User: What surface does this nanobody cover on its target, the thiol-disulfide oxidoreductase ResA from Gammaproteobacteria?

Target: MPADPQLQLTDYQGQMVDIEALSHESPVLVYFWGTWCPICSTTSPKVNSLAESGSYPVVSIAVQSGSNQDIEQFMTEHSYSFTTINDEAGKIFSDWEGQVTPSYVVLKDGEMKQGLTGIQPEWSLRLRLWLSSLF

Starting nanobody: QVQLQESGGGLVQAGGSLRLSCAASGRNPSPDIQAWFRQTPGKEREFVAAIRLKGSRTLYADSVKGRLTISRGNAKNTVSLQMNVLKPDDTAVYYCAAFYVDGGGILMYWGQGTQVTVSS

In silico complex, binder last:
Amino acid sequence: MPADPQLQLTDYQGQMVDIEALSHESPVLVYFWGTWCPICSTTSPKVNSLAESGSYPVVSIAVQSGSNQDIEQFMTEHSYSFTTINDEAGKIFSDWEGQVTPSYVVLKDGEMKQGLTGIQPEWSLRLRLWLSSLF
Amino acid sequence: QVQLQESGGGLVQAGGSLRLSCAASGRNPSPDIQAWFRQTPGKEREFVAAIRLKGSRTLYADSVKGRLTISRGNAKNTVSLQMNVLKPDDTAVYYCAAFYVDGGGILMYWGQGTQVTVSS
């Protein structure tokens, strides 16, 4: 469990994303992935569907996936709309003690409630977010 | 741990209703969450509804809102799924699930399933 991860970040378009503030209003899904990650091609559409539903805030962190322009092109090509932080150097992922992609963190009230890795169906992510709002 | 037994499945005409029940028994029959899922052949299991047993908070899949209702059953350690205005697309095996939440994760247990068939 990371002791003190940075929760105020800037997305690839220059907009401030205050993950801690969002997490006090609702559980937040933080999604670590990379454009180079083959398994992520399976999970990113499901994470995108969850984000577009509007039920919970979703913040993705693109790890070592190139410049902001590379991220923008990739998001456009795949029709992904989830909020995306460019972790070009992988420092955010390392600070969160991430080891593999895809990985997922559910945050509520500034606390990491659950962490998981690998392929996840959308219902699993949605259920875990719902449980974090209750417990 | 827990044993889950579904009942109430069967054949019903479109527009009709069924009430499914799930009874929990065993060493620890009081899960944090009970839920219903369904599955048609060749497809992934689909979430239907969940209820938190303390406080009766509920969660529904968008596809079933307004037609299916999860609630506590009349008997101890039971949960019901009231299914109204059934459509042929609701035909599936319905599974009860129980979830136990601890600090490190979620333990999930499944029943054997009950067939619901909706004819035109």
């Amino acid at each position: 469990m990371p002791a003190d991860p940075q929760l105020q970040l800037t997305d690839y378009q220059g907009q401030m994303v205050d993950i801690e503030a969002l997490s006090h209003e609702s559980p937040v899904l933080v999604y670590f992935w990379g454009t180079w990650c083959p398994i992520c091609s399976t999970t990113s559409p499901k994470v995108n569907s969850l984000a577009e539903s509007g039920s919970y805030p979703v913040v993705s962190i693109a790890v070592q996936s190139g410049s902001n322009q590379d991220i923008e092109q990739f998001m456009t090509e795949h029709s992904y709309s989830f909020t995306t932080i460019n972790d070009e150097a992988g420092k955010i992922f390392s600070d969160w003690e991430g080891q593999v992609t895809p990985s997922y963190v559910v945050l509520k009230d500034g606390e990491m409630k659950q962490g998981l890795t690998g392929i996840q169906p959308e219902w699993s992510l949605r259920l875990r977010l719902w449980l974090s709002s209750l417990f | 741990q827990v044993q889950l037994q579904e009942s109430g499945g069967g054949l019903v005409q479109a527009g009709g209703s069924l009430r499914l029940s799930c009874a929990a028994s065993g060493r620890n029959p009081s899960p944090d969450i009970q839920a219903w899922f369904r599955q048609t052949p060749g497809k992934e299991r689909e979430f239907v509804a969940a209820i938190r047993l303390k406080g009766s908070r509920t969660l529904y899949a968008d596809s079933v809102k307004g037609r299916l209702t999860i609630s506590r059953g009349n008997a101890k350690n039971t949960v019901s799924l009231q299914m109204n205005v059934l459509k042929p697309d609701d035909t599936a095996v319905y599974y009860c699930a129980a979830f136990y939440v601890d600090g490190g994760g979620i333990l999930m247990y499944w029943g054997q399933g009950t067939q619901v068939t909706v004819s035109s």

Expert: It covers a largely hydrophobic patch at the target's C-terminal end: W123, L127, R128, W130, L131 and L134 in a helical stretch, and F135 in the loop beyond. All three CDR loops take part, along with the nanobody's framework residues F37 and F47. Numbering runs sequentially along each chain and follows no antibody scheme. The structures and binding changes here are all computed predictions, and none is an experimental observation.

User: Each trial changes the nanobody and is compared with the baseline, the best design so far. What does F99W do in CDR3?

Expert: It is predicted to impair binding. Tryptophan rests on the target's L127 as phenylalanine does, and the binder's I33 picks up F135, but its I106 loses the target's R128 and L131. The larger ring may push the neighbouring part of CDR3 away.

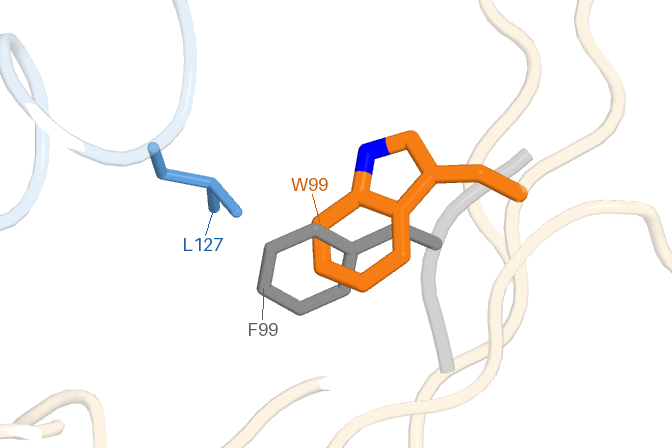
F99W is shown beside the target's L127, with the old side chain gray, the new one orange and target residues blue. In every panel, a dashed line is a polar contact in that particular model; some don't hold up in repeat predictions, and the text doesn't count them.

User: And V101I, in the same loop?

Expert: This change is predicted to impair binding too. Valine touches the target's L131 and F135, while isoleucine keeps only L131. The binder's D32 also loses F135, although R52 gains W130. The extra carbon seems to disturb the fit around F135.

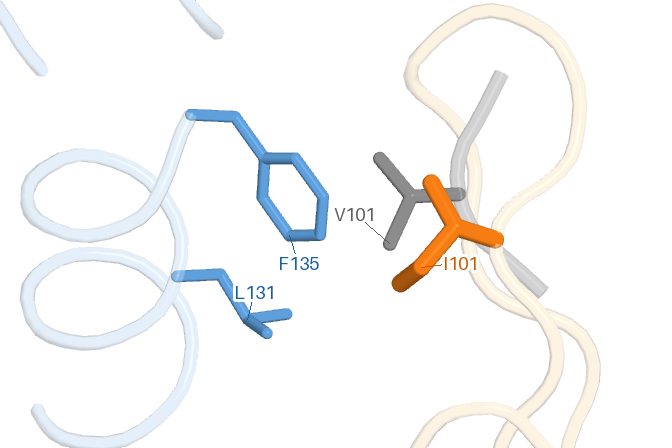
V101I is shown with the target's L131 and F135.

User: What about R57D in CDR2?

Expert: R57D is predicted to improve binding and becomes the baseline. Both side chains lie against the target's L134, so the contacts don't explain the gain. A negative charge might better suit a target stretch carrying R126 and R128, but no salt bridge appears.

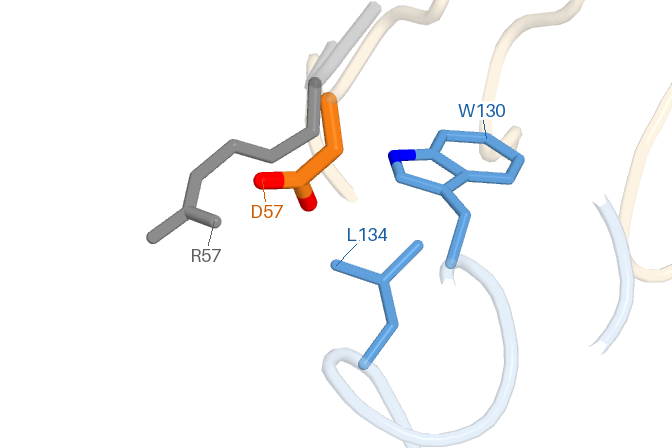
R57D is shown near the target's W130 and L134.

User: How does F99I/Y100F fare in CDR3?

Expert: The pair is predicted to improve binding, and both changes join the baseline. Isoleucine only grazes the target's L127, where phenylalanine sits against it, and position 100 makes no lasting target contact before or after. A smaller residue at 99 may relieve crowding, but this trial cannot apportion the credit.

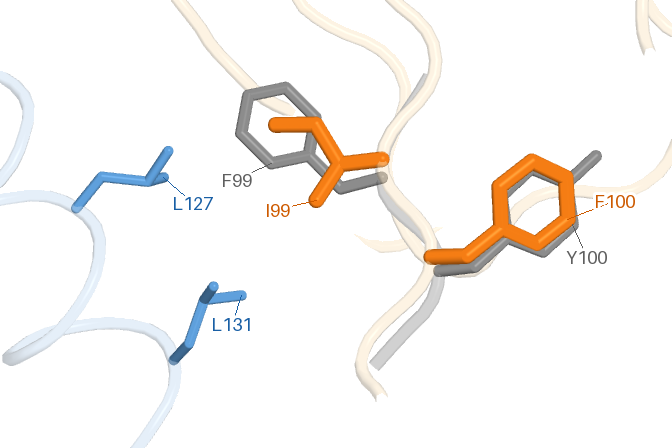
F99I/Y100F is shown with the target's L127 and L131.

User: What happens with I106V, further along CDR3?

Expert: Predicted binding stays about the same, and the baseline keeps I106. Either side chain leans on the target's R128, so the carbon that valine lacks appears to contribute little.

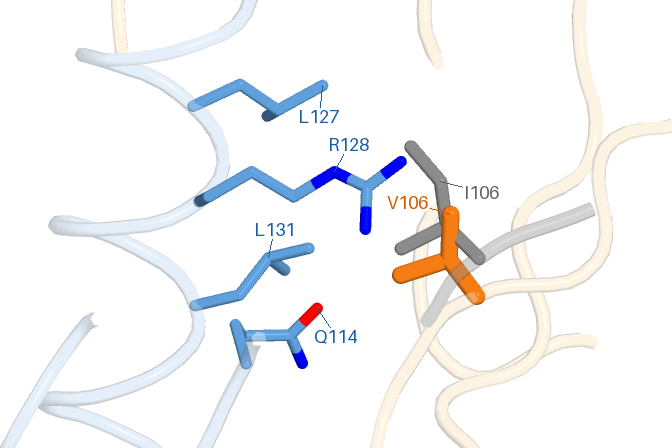
I106V is shown among the target's Q114, L127, R128 and L131.

User: And L59V in CDR2?

Expert: The shorter side chain is predicted to impair binding. In the current baseline, leucine spans the target's L127 and W130, whereas valine reaches only W130. Leucine's length is probably what lets it cover both hydrophobic neighbours.

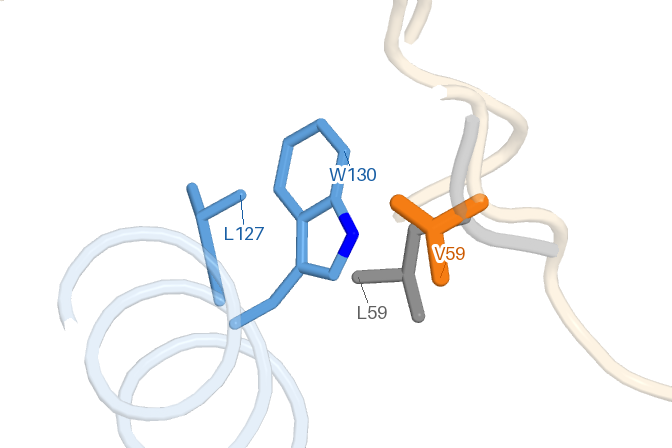
L59V is shown against the target's L127 and W130.

User: What does D32Y do in CDR1?

Expert: It is predicted to impair binding. Aspartate and tyrosine both touch the target's F135, so the contacts offer no explanation. Placing one aromatic ring beside another is not in itself enough for a predicted gain.

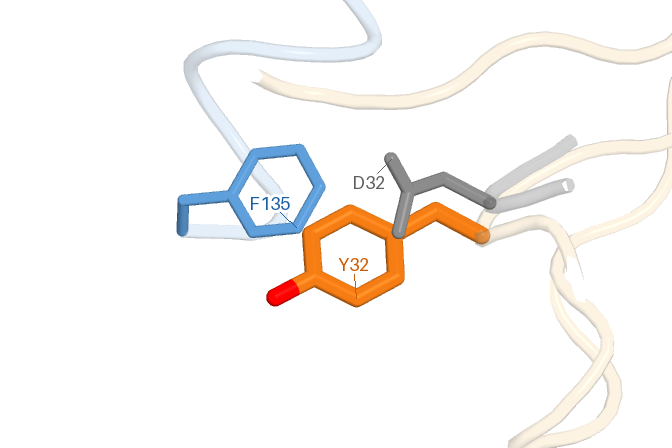
D32Y is shown next to the target's F135.

User: How about I106L?

Expert: Leucine here is predicted to impair binding, even though it keeps the target's R128 and adds L131. Isoleucine and valine both branch at the first side-chain carbon, while leucine branches further out. That earlier branching may suit the loop's shape better.

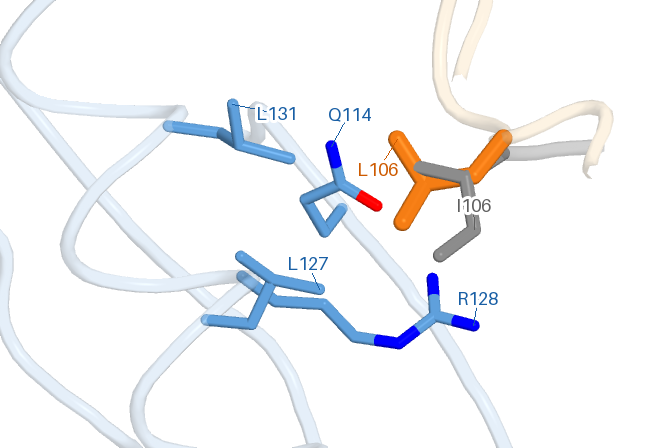
I106L is shown with the target's Q114, L127, R128 and L131.

User: What comes of I33V in CDR1?

Expert: This change is predicted to improve binding and is carried forward. Valine keeps isoleucine's contacts with the target's W130, L131 and F135. Meanwhile the binder's R52 gains F135, and the backbone of its T58 forms a hydrogen bond to W130. Trimming position 33 plausibly lets CDR2 settle closer to the target.

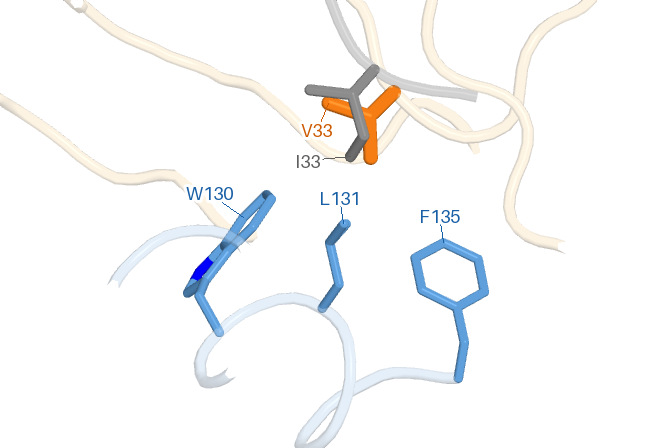
I33V is shown facing the target's W130, L131 and F135.

User: And I99T?

Expert: I99T is predicted to impair binding severely. Isoleucine lies against the target's L127 in this baseline, but threonine holds no stable contact. The binder's G104 and G105 also lose the hydrogen bonds their backbones make to G115 and Q114 in a target strand, although I106 gains L131. A small polar residue probably cannot anchor CDR3 on this hydrophobic spot.

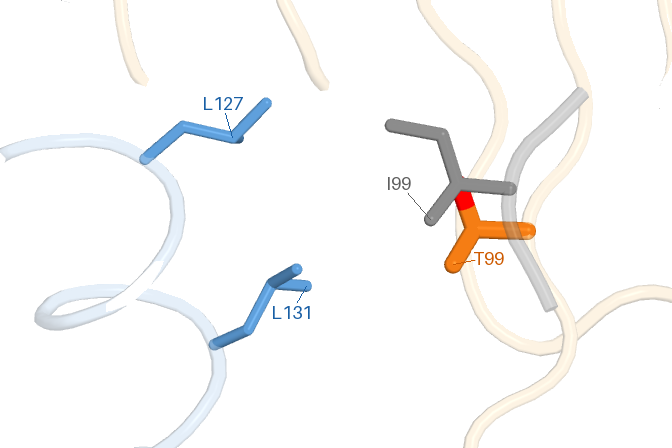
I99T is shown near the target's L127 and L131.

User: What about D57L/I106Y, across CDR2 and CDR3?

Expert: Together they are predicted to impair binding. Leucine at 57 merely brushes the target's W130 and L134, where aspartate rests on L134. Tyrosine at 106 trades R128 for Q114, L131 and a hydrogen bond to S132. Elsewhere, the binder's R52 gains W130 but loses its hydrogen bond to L134, T58 loses its bond to W130, and V101 leaves L131. The new contacts seem to come at the expense of established ones, though neither change can be blamed alone.

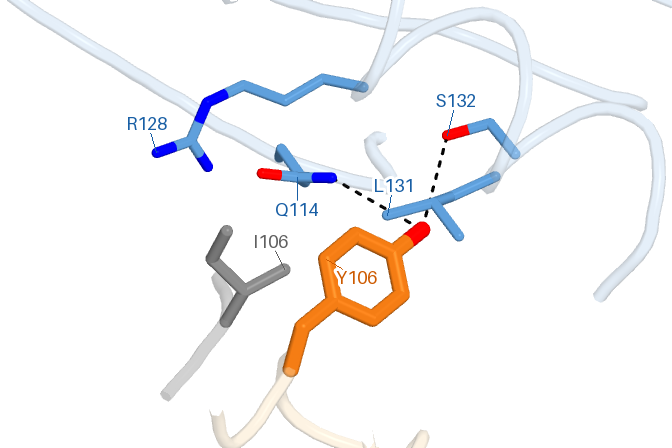
I106Y is shown with the target's Q114, R128, L131 and S132.

User: How does I51N do in CDR2?

Expert: It leaves predicted binding essentially unchanged, so I51 stays. Both residues scarcely meet the target's W130, which may be why swapping a hydrophobic side chain for a polar one matters so little.

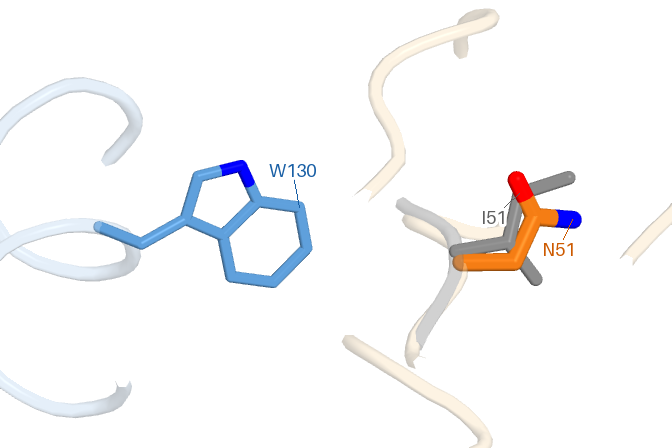
I51N is shown near the target's W130.

User: And its neighbour, with R52I?

Expert: That change is predicted to impair binding. Isoleucine keeps the target's L134 and F135 and adds W130, but it cannot make arginine's hydrogen bond to the L134 backbone. The binder's V33 also loses W130 and F135, and T58 loses its hydrogen bond. Arginine seems useful because its long stem covers hydrophobic residues while its tip bonds to the end of the helix.

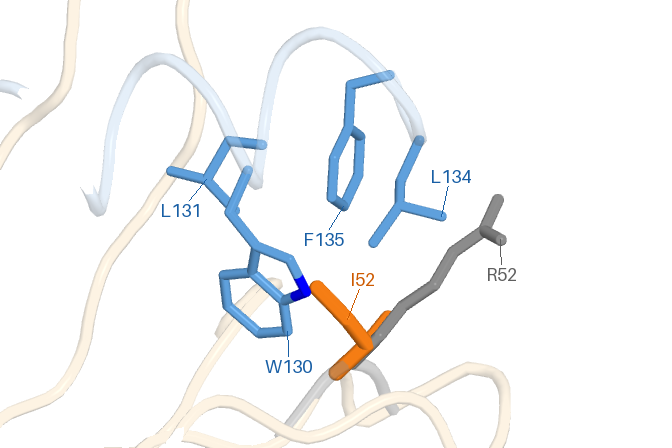
R52I is shown among the target's W130, L131, L134 and F135.

User: What does T58S do in CDR2?

Expert: Predicted binding hardly moves, and the baseline keeps T58. Serine makes only a glancing contact with the target's W130, in place of the backbone hydrogen bond seen with threonine. That bond alone apparently counts for little.

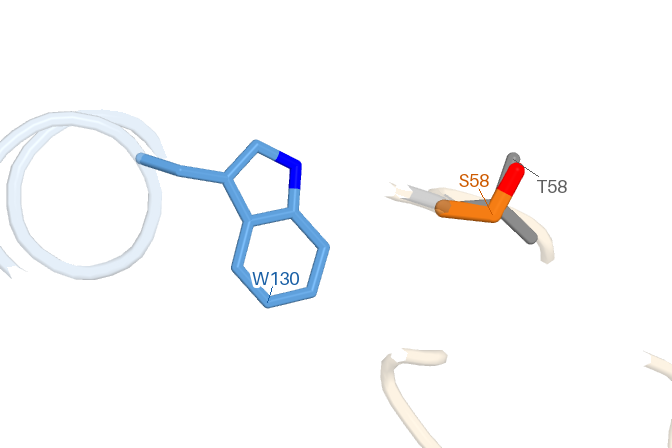
T58S is shown beside the target's W130.

User: What if I99F restores the starting residue?

Expert: It is predicted to impair binding substantially. Phenylalanine still meets the target's L127, but the binder's G104 and G105 lose their hydrogen bonds to G115 and Q114, as with threonine. Since F100 stays in place, this isolates position 99 and suggests that isoleucine contributes to the earlier pair's gain. A ring may be too bulky for CDR3 to lie along the target strand.

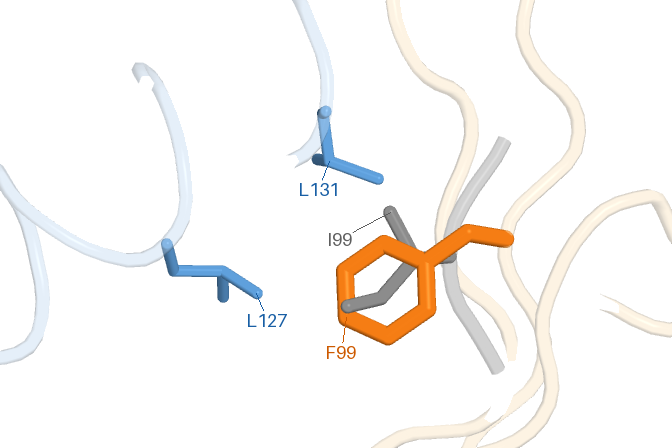
I99F is shown with the target's L127 and L131.

User: How about T58Y?

Expert: It makes no appreciable difference to predicted binding, and T58 stays. The backbone hydrogen bond to the target's W130 survives, while the binder's R52 loses its bond to L134. Position 58 seems tolerant of side-chain size, and the cost of R52I probably involves more than that one lost bond.

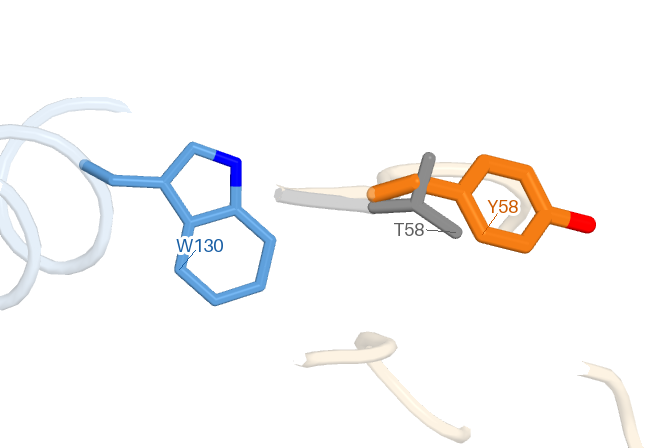
T58Y is shown next to the target's W130.

User: And A50K in CDR2?

Expert: Lysine is predicted to impair binding sharply. Alanine sits directly against the target's W130, and with lysine the complex has no reliably predicted arrangement, so its contacts can't be described. A long, charged side chain probably finds no room against that ring.

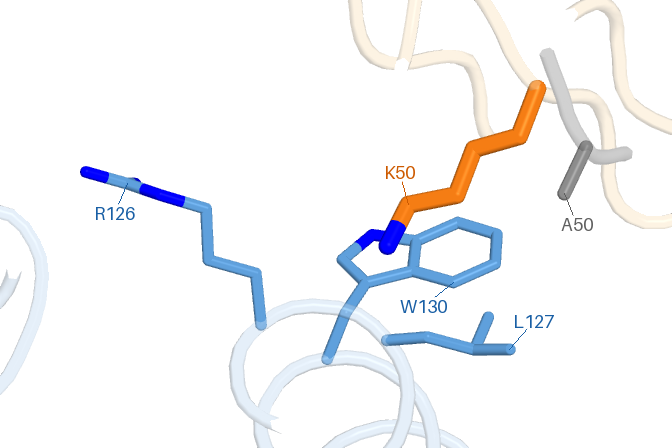
A50K is shown with the target's R126, L127 and W130.

User: Which design is best overall, and what does this target want?

Expert: The best carries I33V/R57D/F99I/Y100F. It is predicted to improve binding greatly over the start, and its interface is modelled with confidence.

Best nanobody: QVQLQESGGGLVQAGGSLRLSCAASGRNPSPDVQAWFRQTPGKEREFVAAIRLKGSDTLYADSVKGRLTISRGNAKNTVSLQMNVLKPDDTAVYYCAAIFVDGGGILMYWGQGTQVTVSS

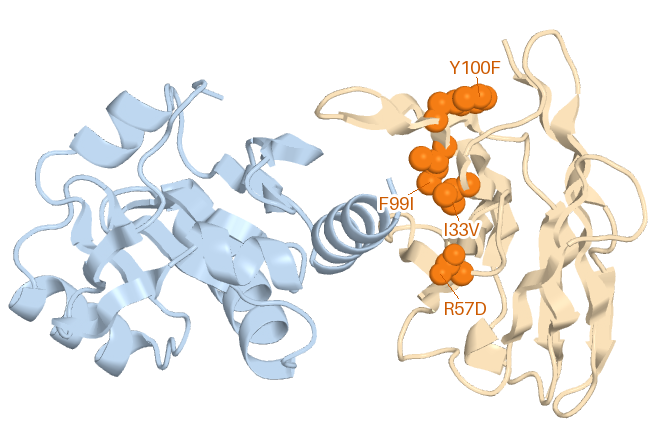
The whole final complex is shown with the target pale blue, the binder pale orange and the side chains that differ from the start as orange spheres.

The predictions favor compact hydrophobic side chains over the target's L127, W130, L131 and F135: on the binder, valine at 33 and 101, alanine at 50, leucine at 59 and isoleucine at 99. Position 99 is especially demanding, apparently because it helps the binder's G104 and G105 hydrogen-bond to the target strand from K113 to G115. Isoleucine or valine suits 106, against the target's R128.

Around the target's L134 and F135, they favor the binder's R52, D32 and D57. The binder's F37 and F47 cover the target's W123, but these are untested, as is Y100F alone. Binder positions 51 and 58 tolerate the changes tried.

The predictions argue against rings or threonine at 99, lysine at 50, tyrosine at 32, extra bulk at 33 or 101, a shorter residue at 59, isoleucine at 52 and leucine at 106. On this surface, they favor a side chain that leaves its neighbours well seated over one that simply touches more of the target.